# Side-chain recognition between an antibody Fv and a Flavobacteriaceae secreted protein

The target is a putative secreted protein (Por secretion system target) from Flavobacteriaceae.

Target sequence: MKHIYFFLIFTAVFCLSVQNGFAQDNPSINYPKQNIEGLSVFPNPVGNNASTVYITSSNKFAIKKVAIYNVLGKQIKSTITTRKELDISSLNSGVYILKITEGTVSETRKLVIK

Starting Fv, numbered sequentially along each chain: VH: QVQLQESGPGLVKPSETLSLTCTVSGFSISRYNWHWVRQAPGKGLEWLGVIYYSGRTDYNTPFTSRLTISVDTSKNQFSLKLSSVTAADTAVYYCAREINSYFDHWGQGTLVTVSS VL: EIVLTQSPDFQSVTPKEKVTITCRASQSVAIFLHWYQQKPDQSPKLLIKHVSTLHSGIPSRFSGSGSGTDFTLTINSLEAEDAATYYCQQDYSLPETFGQGTKLEIK

Computed backbone of the complex, before any changes:
């Protein structure tokens, strides 16, 4: 949950971390945003006949980098897009890890292709 | 309990700037996406644009040069400015909240007439 | 731009009848299709989100179906209060667009 004074206190804390000699008593409990708000990948699981899954977030149509990894940790492919579609037509049935990056924030999702 | 209310002048002269404010109560404006939609008398709904919680905006193609949507978090308000208006901009203007794809709350709408 | 074409533009209907309104997209919008109701002199109200999910507080006589390019709003056993204009809307791609509207009136 975003606190009402997050923006003001966050700015002050940031300035203190880059500037010498300015100390701030910590009135803030606000944490930097570390997630992609509203991130969803669907359908999941997805059938083996499907060529597409959809990636959505609250920052709609923002640029996203999507990296797909297999269970061994190898990156299978990566794409940069503003669209909801993720092409999975070249992927075999199995379990994959999606690393989705929006701006400076990343999240992971497990994708199951039946 | 979420309420949206449009406010601003109901009459604007041609070539001037139409300026509207949507006041939001019940939720923090910095958590959702906020849209402007208009409806010319007797016509359908026309999407104008959106400001995302991130501060990013997207505008419908005919409006990219004339439309500005902005937010004032201290007042829990977002605003529309449409420059160089003509009679074709006469419409009821709605503000709307988006949550995860669709518009679940709408303001009451305010009629803006562009006339000499 | 994705054009949404509704059919019919206008329909005069009798209470208790089943009413079907269609929305055709000029290209696939997947499941990113929503329905709104607008009564005379009122703002729009969300009915159905993502094709078929009924919004909270909407009567069960409303339902939606379809996928891709062809979508249907159904009112099963029309009530007098359902006299309104109905709009489909897509947010699959920019710009977001509405259908032209379908006006229902009571006979």
């Amino acid at each position: 949950m975003k606190h009402i004074y997050f923006f003001l206190i966050f700015t002050a804390v940031f300035c203190l971390s880059v500037q010498n000699g300015f100390a701030q008593d910590n009135p803030s409990i606000n944490y930097p945003k570390q997630n992609i708000e509203g991130l969803s990948v669907f359908p999941n699981p997805v059938g083996n006949n499907a060529s597409t899954v959809y990636i959505t977030s609250s920052n709609k149509f923002a640029i996203k980098k999507v990296a797909i990894y297999n269970v061994l940790g190898k990156q299978i492919k990566s794409t940069i897009t503003t669209r909801k579609e993720l092409d999975i037509s070249s992927l075999n049935s199995g379990v994959y890890i999606l690393k989705i990056t929006e701006g400076t924030v990343s999240e992971t999702r497990k994708l199951v292709i039946k | 309990q979420v309420q949206l209310q449009e406010s601003g002048p109901g009459l604007v002269k041609p070539s001037e700037t139409l300026s509207l404010t949507c006041t939001v109560s019940g939720f923090s404006i910095s958590r959702y996406n906020w849209h402007w939609v208009r409806q010319a008398p007797g016509k359908g709904l026309e999407w104008l644009g959106v400001i995302y919680y991130s501060g990013r905006t997207d505008y419908n193609t005919p409006f990219t040069s004339r439309l500005t949507i902005s937010v004032d978090t201290s007042k829990n308000q977002f605003s529309l400015k449409l420059s160089s208006v003509t009679a074709a901009d006469t419409a009821v203007y709605y503000c709307a909240r988006e949550i995860n794809s669709y518009f679940d709350h709408w303001g009451q709408g305010t009629l803006v007439t562009v006339s000499s | 731009e994705i054009v949404l074409t509704q059919s019919p533009d206008f329909q005069s209907v009798t209470p208790k009848e089943k009413v079907t309104i269609t929305c055709r997209a000029s290209q696939s919008v997947a499941i990113f299709l929503h329905w709104y109701q607008q009564k005379p002199d009122q703002s729009p109200k969300l009915l159905i989100k993502h094709v078929s999910t009924l919004h909270s507080g909407i009567p069960s006589r409303f339902s939606g179906s379809g996928s891709g390019t062809d979508f249907t709003l159904t009112i099963n056993s029309l009530e007098a209060e359902d006299a309104a204009t109905y709009y489909c809307q897509q947010d699959y791609s920019l710009p977001e667009t509405f259908g032209q509207g379908t006006k229902l009136e009571i006979k």

All structures and outcomes here are computed predictions, not measurements, and real binding may differ.

## The light-chain loops and heavy CDR-H2

Were the binder to take on light D91→Y/Y92→K in the first round, the predicted result would be a large loss of binding. Light D91 forms a salt bridge with target K60, while light Y92 lies against target Y54, K84 and E85 and hydrogen-bonds to E85. The variant cannot be placed reliably. Removing an acid and adding a base near target lysines plausibly spoils the charge match.

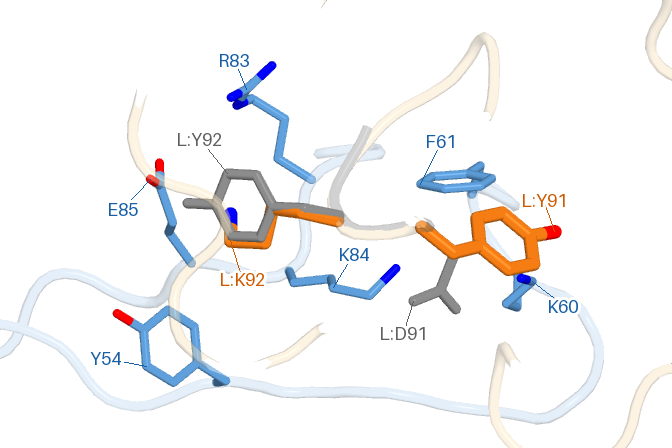
Light D91→Y/Y92→K laid onto the earlier pose, with old side chains gray, new ones orange, and target Y54, K60, K84 and E85 blue. Each close-up shows one of several predicted models, with close polar atoms joined by dashes; the text goes by what most predictions agree on, which may be fewer bonds.

The modelled affinity of heavy R56→W/light L94→D, set against the running best (still the starting design), comes out behind. Heavy R56 hydrogen-bonds to target N59 and the K60 backbone, whereas tryptophan finds no stable partner and the pose shifts. Light D94 still meets target F61, though a carboxylate probably suits that ring poorly.

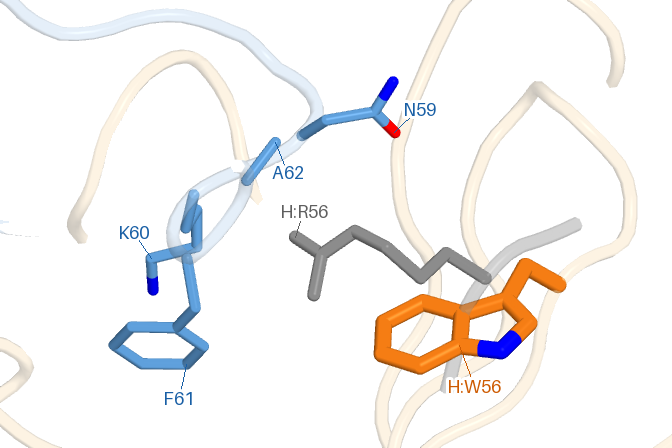
Heavy R56→W beside target N59, K60, F61 and A62.

For light F32→W/L94→E, the computed verdict is strongly detrimental. Light F32 nestles among target F42, Y54, T56 and K84, and light L94 rests on target F61. No dependable pose emerges, so crowding by the larger ring and burial of the new charge are only possibilities.

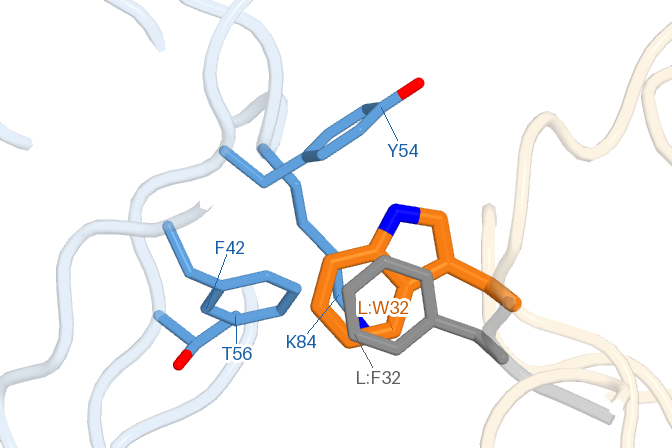
Light F32→W among target F42, Y54, T56 and K84.

The heavy Y53→T/light F32→D mutant should bind far less avidly than the running best. Heavy Y53 covers target E37, S58 and N59 and hydrogen-bonds to target K33. Both swaps trade rings for small polar groups, probably sacrificing packing on both chains, although the new arrangement is uncertain.

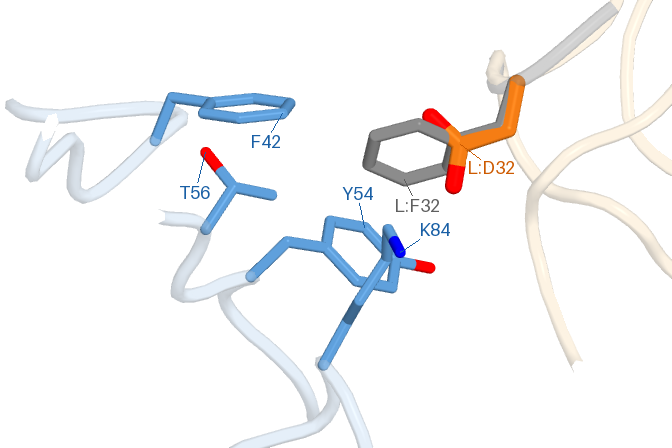
Light F32→D laid onto the earlier pose, with target F42, Y54, T56 and K84.

Under light V51→A/L94→G, predicted binding is essentially unaffected, and the swaps are not kept. Light 51, in CDR-L2, has no lasting target contact in either form, while glycine gives up most of the contact with target F61. As the pose shifts, CDR-H2 loses hydrogen bonds, but a new salt bridge from heavy R31 to target E37 may help compensate.

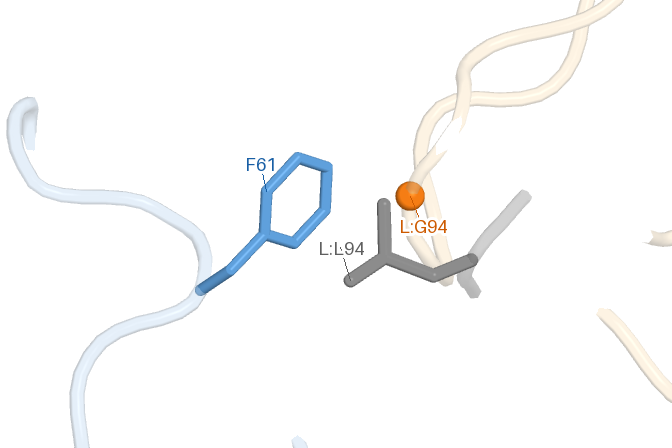
Light L94→G beside target F61.

## CDR-H3 and the surrounding loops

Introduced into the running best, heavy R56→D/S101→Y is expected to impair binding severely. Aspartate lacks the reach and the hydrogen-bond donors that arginine offers target N59 and K60. Tyrosine adds bulk in CDR-H3, where serine only grazes target K60. Either could be responsible, as the variant has no trustworthy pose.

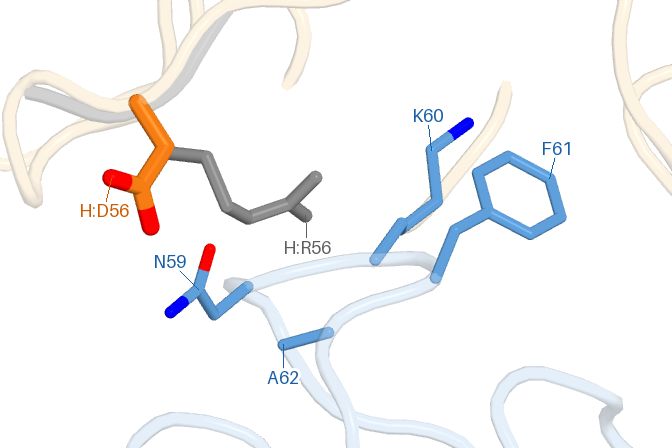
Heavy R56→D laid onto the earlier pose, with target N59, K60, F61 and A62.

Were the binder to adopt light A30→V/F32→E, predicted binding would fall sharply. Both positions lie in CDR-L1 and touch target Y54. The new contacts are uncertain, but glutamate, like aspartate earlier, would put a charge that is costly to desolvate against a largely aromatic patch.

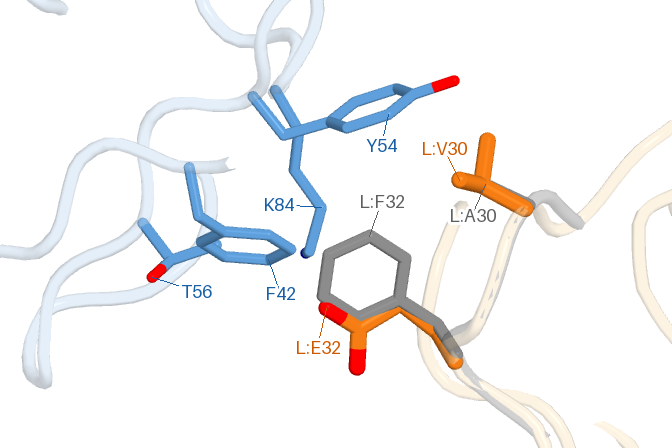
Light A30→V/F32→E laid onto the earlier pose, with target F42, Y54, T56 and K84.

The computed affinity of heavy I99→V/light L94→G comes out behind the running best. Heavy 99 has no persistent target contact before or after. Glycine again withdraws from target F61, and heavy Y52 and R56 lose their hydrogen bonds to the target K60 backbone. Because the same glycine is tolerated alongside light V51→A, the valine may matter, perhaps through the shape of CDR-H3.

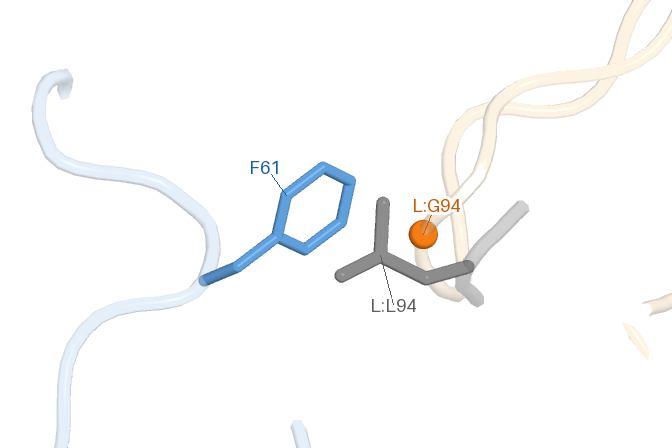
Light L94→G next to target F61.

For heavy Y53→F/S101→N, the predicted verdict is detrimental. Phenylalanine preserves the ring's packing but cannot hydrogen-bond to target K33, and heavy N101 settles against target T56. Heavy Y52 and S54 also lose hydrogen bonds. This round cannot separate the effects of the two swaps.

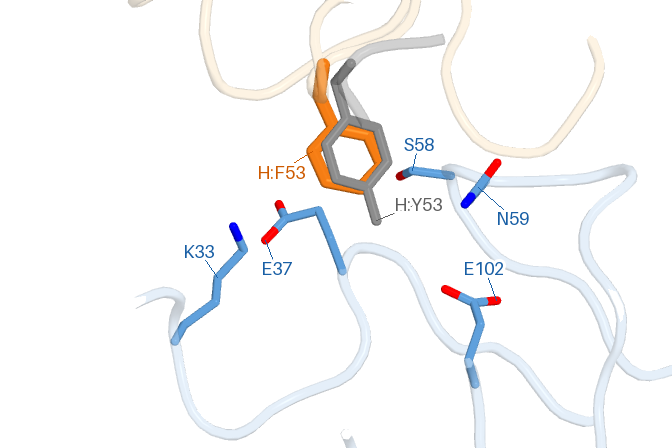
Heavy Y53→F with target K33, E37, S58 and N59.

The heavy Y53→L/light L94→M mutant should bind more avidly than the running best, and it takes over that role. Leucine retains packing with target E37 and S58, and methionine with target F61. New hydrogen bonds join the heavy S101 backbone to target K60 and light Y92 to target R83, so the gain may reflect better overall seating. The hydrogen bonds lost in the previous round are lost here too, which suggests that they are dispensable.

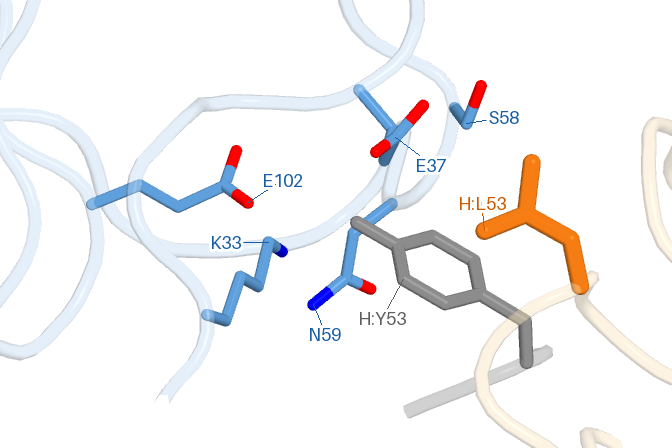
Heavy Y53→L with target K33, E37, S58 and N59.

## The heavy chain along target S58 to F61

Under heavy Y52→P/R56→S, modelled binding is worse than in the new running best. Heavy Y52 now only skims target S58, K60 and F61, and proline brushes S58 alone. Serine drops arginine's hydrogen bond to target N59, and the link from heavy S101 to target K60 also goes. Proline may additionally distort CDR-H2.

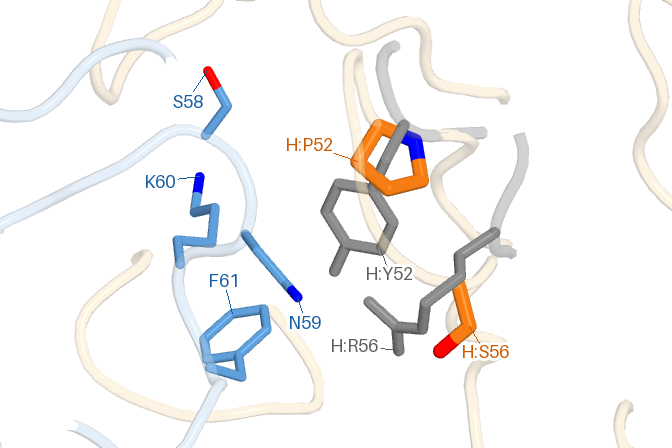
Heavy Y52→P/R56→S along target S58, N59, K60 and F61.

Placed in the running best, heavy N33→S/Y52→F is predicted to weaken binding greatly. Phenylalanine actually packs more fully, against target N59, K60 and F61. However, the shorter serine in CDR-H1 loses asparagine's hydrogen bond to the target S58 backbone, which may be an anchor that extra packing cannot replace.

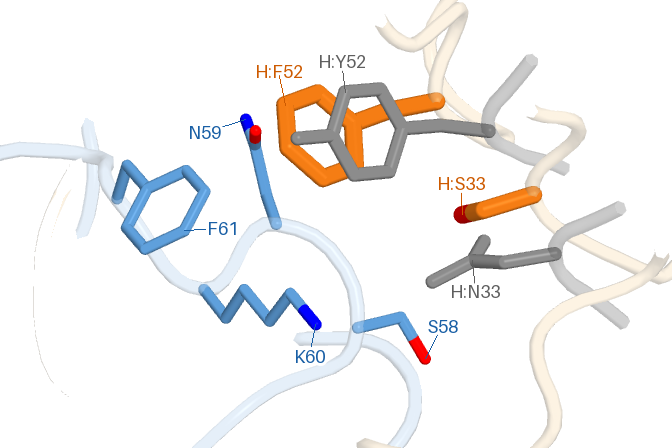
Heavy N33→S/Y52→F along target S58, N59, K60 and F61.

## The loops facing the target's strands

Were the binder to take on light A30→K/F32→I, the expected result would be a loss of binding. Lysine lies against target Y54, which alanine now scarcely reaches. Isoleucine holds target F42 but releases Y54, T56 and K84, and the pose shifts. A branched hydrophobe apparently cannot span this patch as a flat ring does.

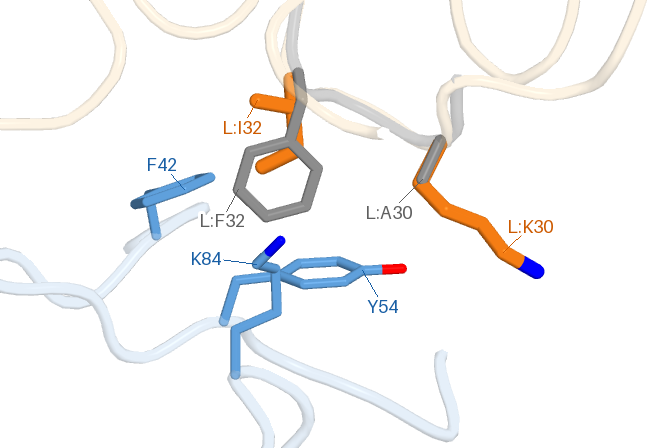
Light A30→K/F32→I with target F42, Y54 and K84, the old binder laid onto the new pose.

The predicted affinity of light Y92→L/E96→D comes out far behind the running best. In CDR-L3, Y92 hydrogen-bonds to target R83 and E85, which leucine's side chain cannot do. Light E96 forms a salt bridge with target K60, and aspartate may be too short to keep it. Without a reliable pose, both explanations remain tentative.

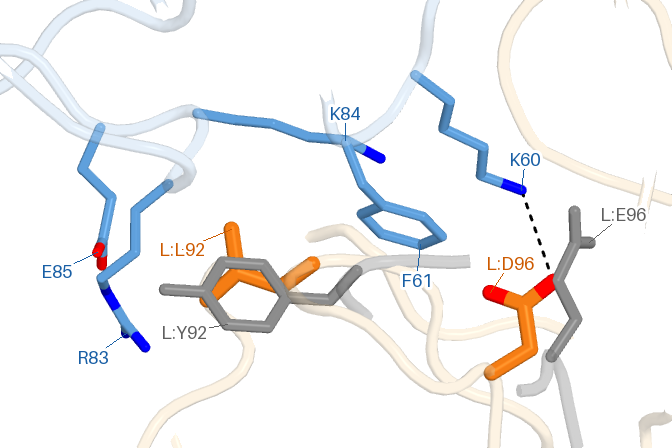
Light Y92→L/E96→D with target K60, F61, R83, K84 and E85.

For heavy N100→Y/light F32→Y, the computed verdict is heavily detrimental. Heavy N100 only brushes target G38, but there may be no room for a ring. At light 32, the added hydroxyl may be hard to bury among target F42, Y54, T56 and K84. No credible pose is available to distinguish these causes.

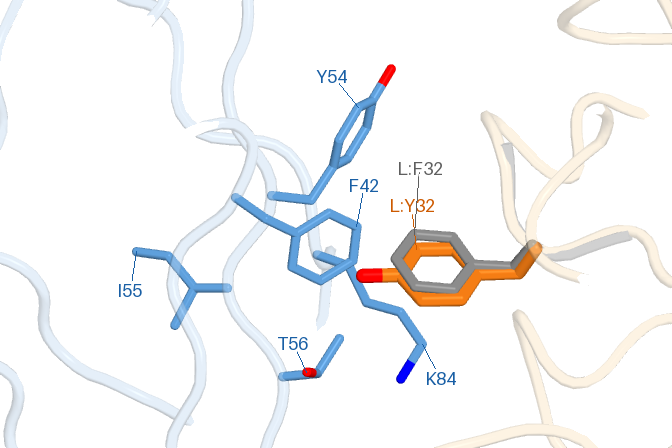
Light F32→Y laid onto the earlier pose, with target F42, Y54, T56 and K84.

The light I31→H/S93→F mutant should bind more avidly than the running best, and both swaps are carried forward. Histidine keeps contact with target F42 and exchanges Y54 for P43, plausibly because a flat ring sits well against both phenylalanine and proline. Light S93 grazes target F61, while its replacement has no settled contact. The pose shifts, bringing heavy R31 and Y32 onto target E37. Those contacts also appear with light A30→K/F32→I, so they alone cannot explain the gain.

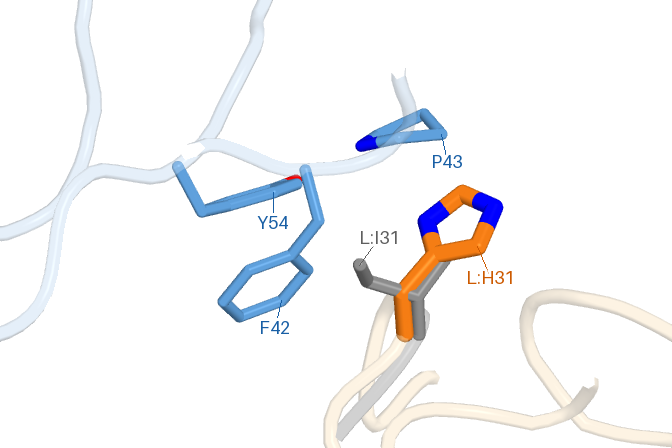
Light I31→H with target F42, P43 and Y54, the old binder laid onto the new pose.

Under heavy I99→H/light A30→M, predicted binding is far worse. Histidine preserves a backbone hydrogen bond to target S58, adds a hydrogen bond to target E37, and lies against E37 and G38. Methionine, like alanine, meets target Y54. Light Y92 loses its backbone hydrogen bond to target K84, but the contacts do not account for so large a decline.

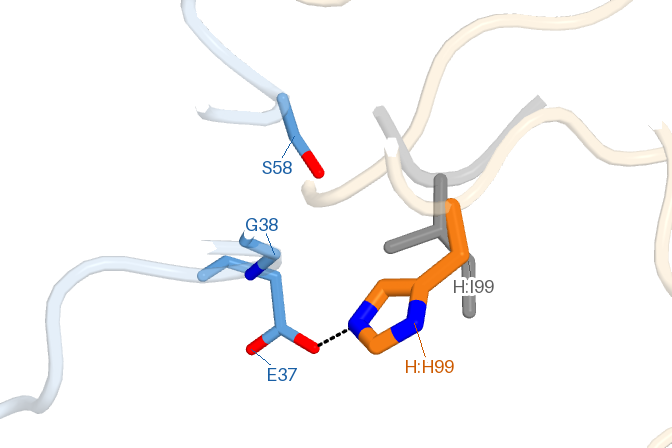
Heavy I99→H with target E37, G38 and S58.

## The whole interface

The overall best design carries heavy Y53→L and light I31→H/S93→F/L94→M. It is predicted to bind far better than the starting design, with a confidently modelled interface.

Final sequence: VH: QVQLQESGPGLVKPSETLSLTCTVSGFSISRYNWHWVRQAPGKGLEWLGVIYLSGRTDYNTPFTSRLTISVDTSKNQFSLKLSSVTAADTAVYYCAREINSYFDHWGQGTLVTVSS VL: EIVLTQSPDFQSVTPKEKVTITCRASQSVAHFLHWYQQKPDQSPKLLIKHVSTLHSGIPSRFSGSGSGTDFTLTINSLEAEDAATYYCQQDYFMPETFGQGTKLEIK

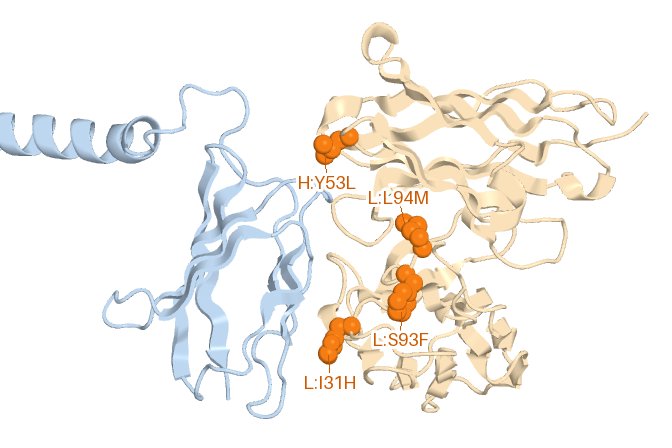
The final complex, with the target pale blue, the binder pale orange and side chains that differ from the start as orange spheres.

On the light chain, the predictions favor phenylalanine at 32, spanning target F42, Y54, T56 and K84, and tyrosine at 92, combining packing with a hydrogen bond to target E85. A small alanine at light 30 and histidine at light 31 complete this side.

On the heavy chain, they favor polar partners for the target's loops: N33 for the target S58 backbone, acidic E98 for target K60, N100 for target G38, T56 and K60, and R31 and Y32 for target E37. Leucine suffices for packing at heavy 53, although every retained swap arrives with a partner and none earns sole credit.

With the same caution about paired swaps, the predictions discourage charged, branched or larger residues at light 32, acids at light 94, shortening heavy N33, replacing heavy R56 and adding rings to CDR-H3. They also favor leaving light D91 and E96 alone, even though their early salt bridges to target K60 are not among the final contacts.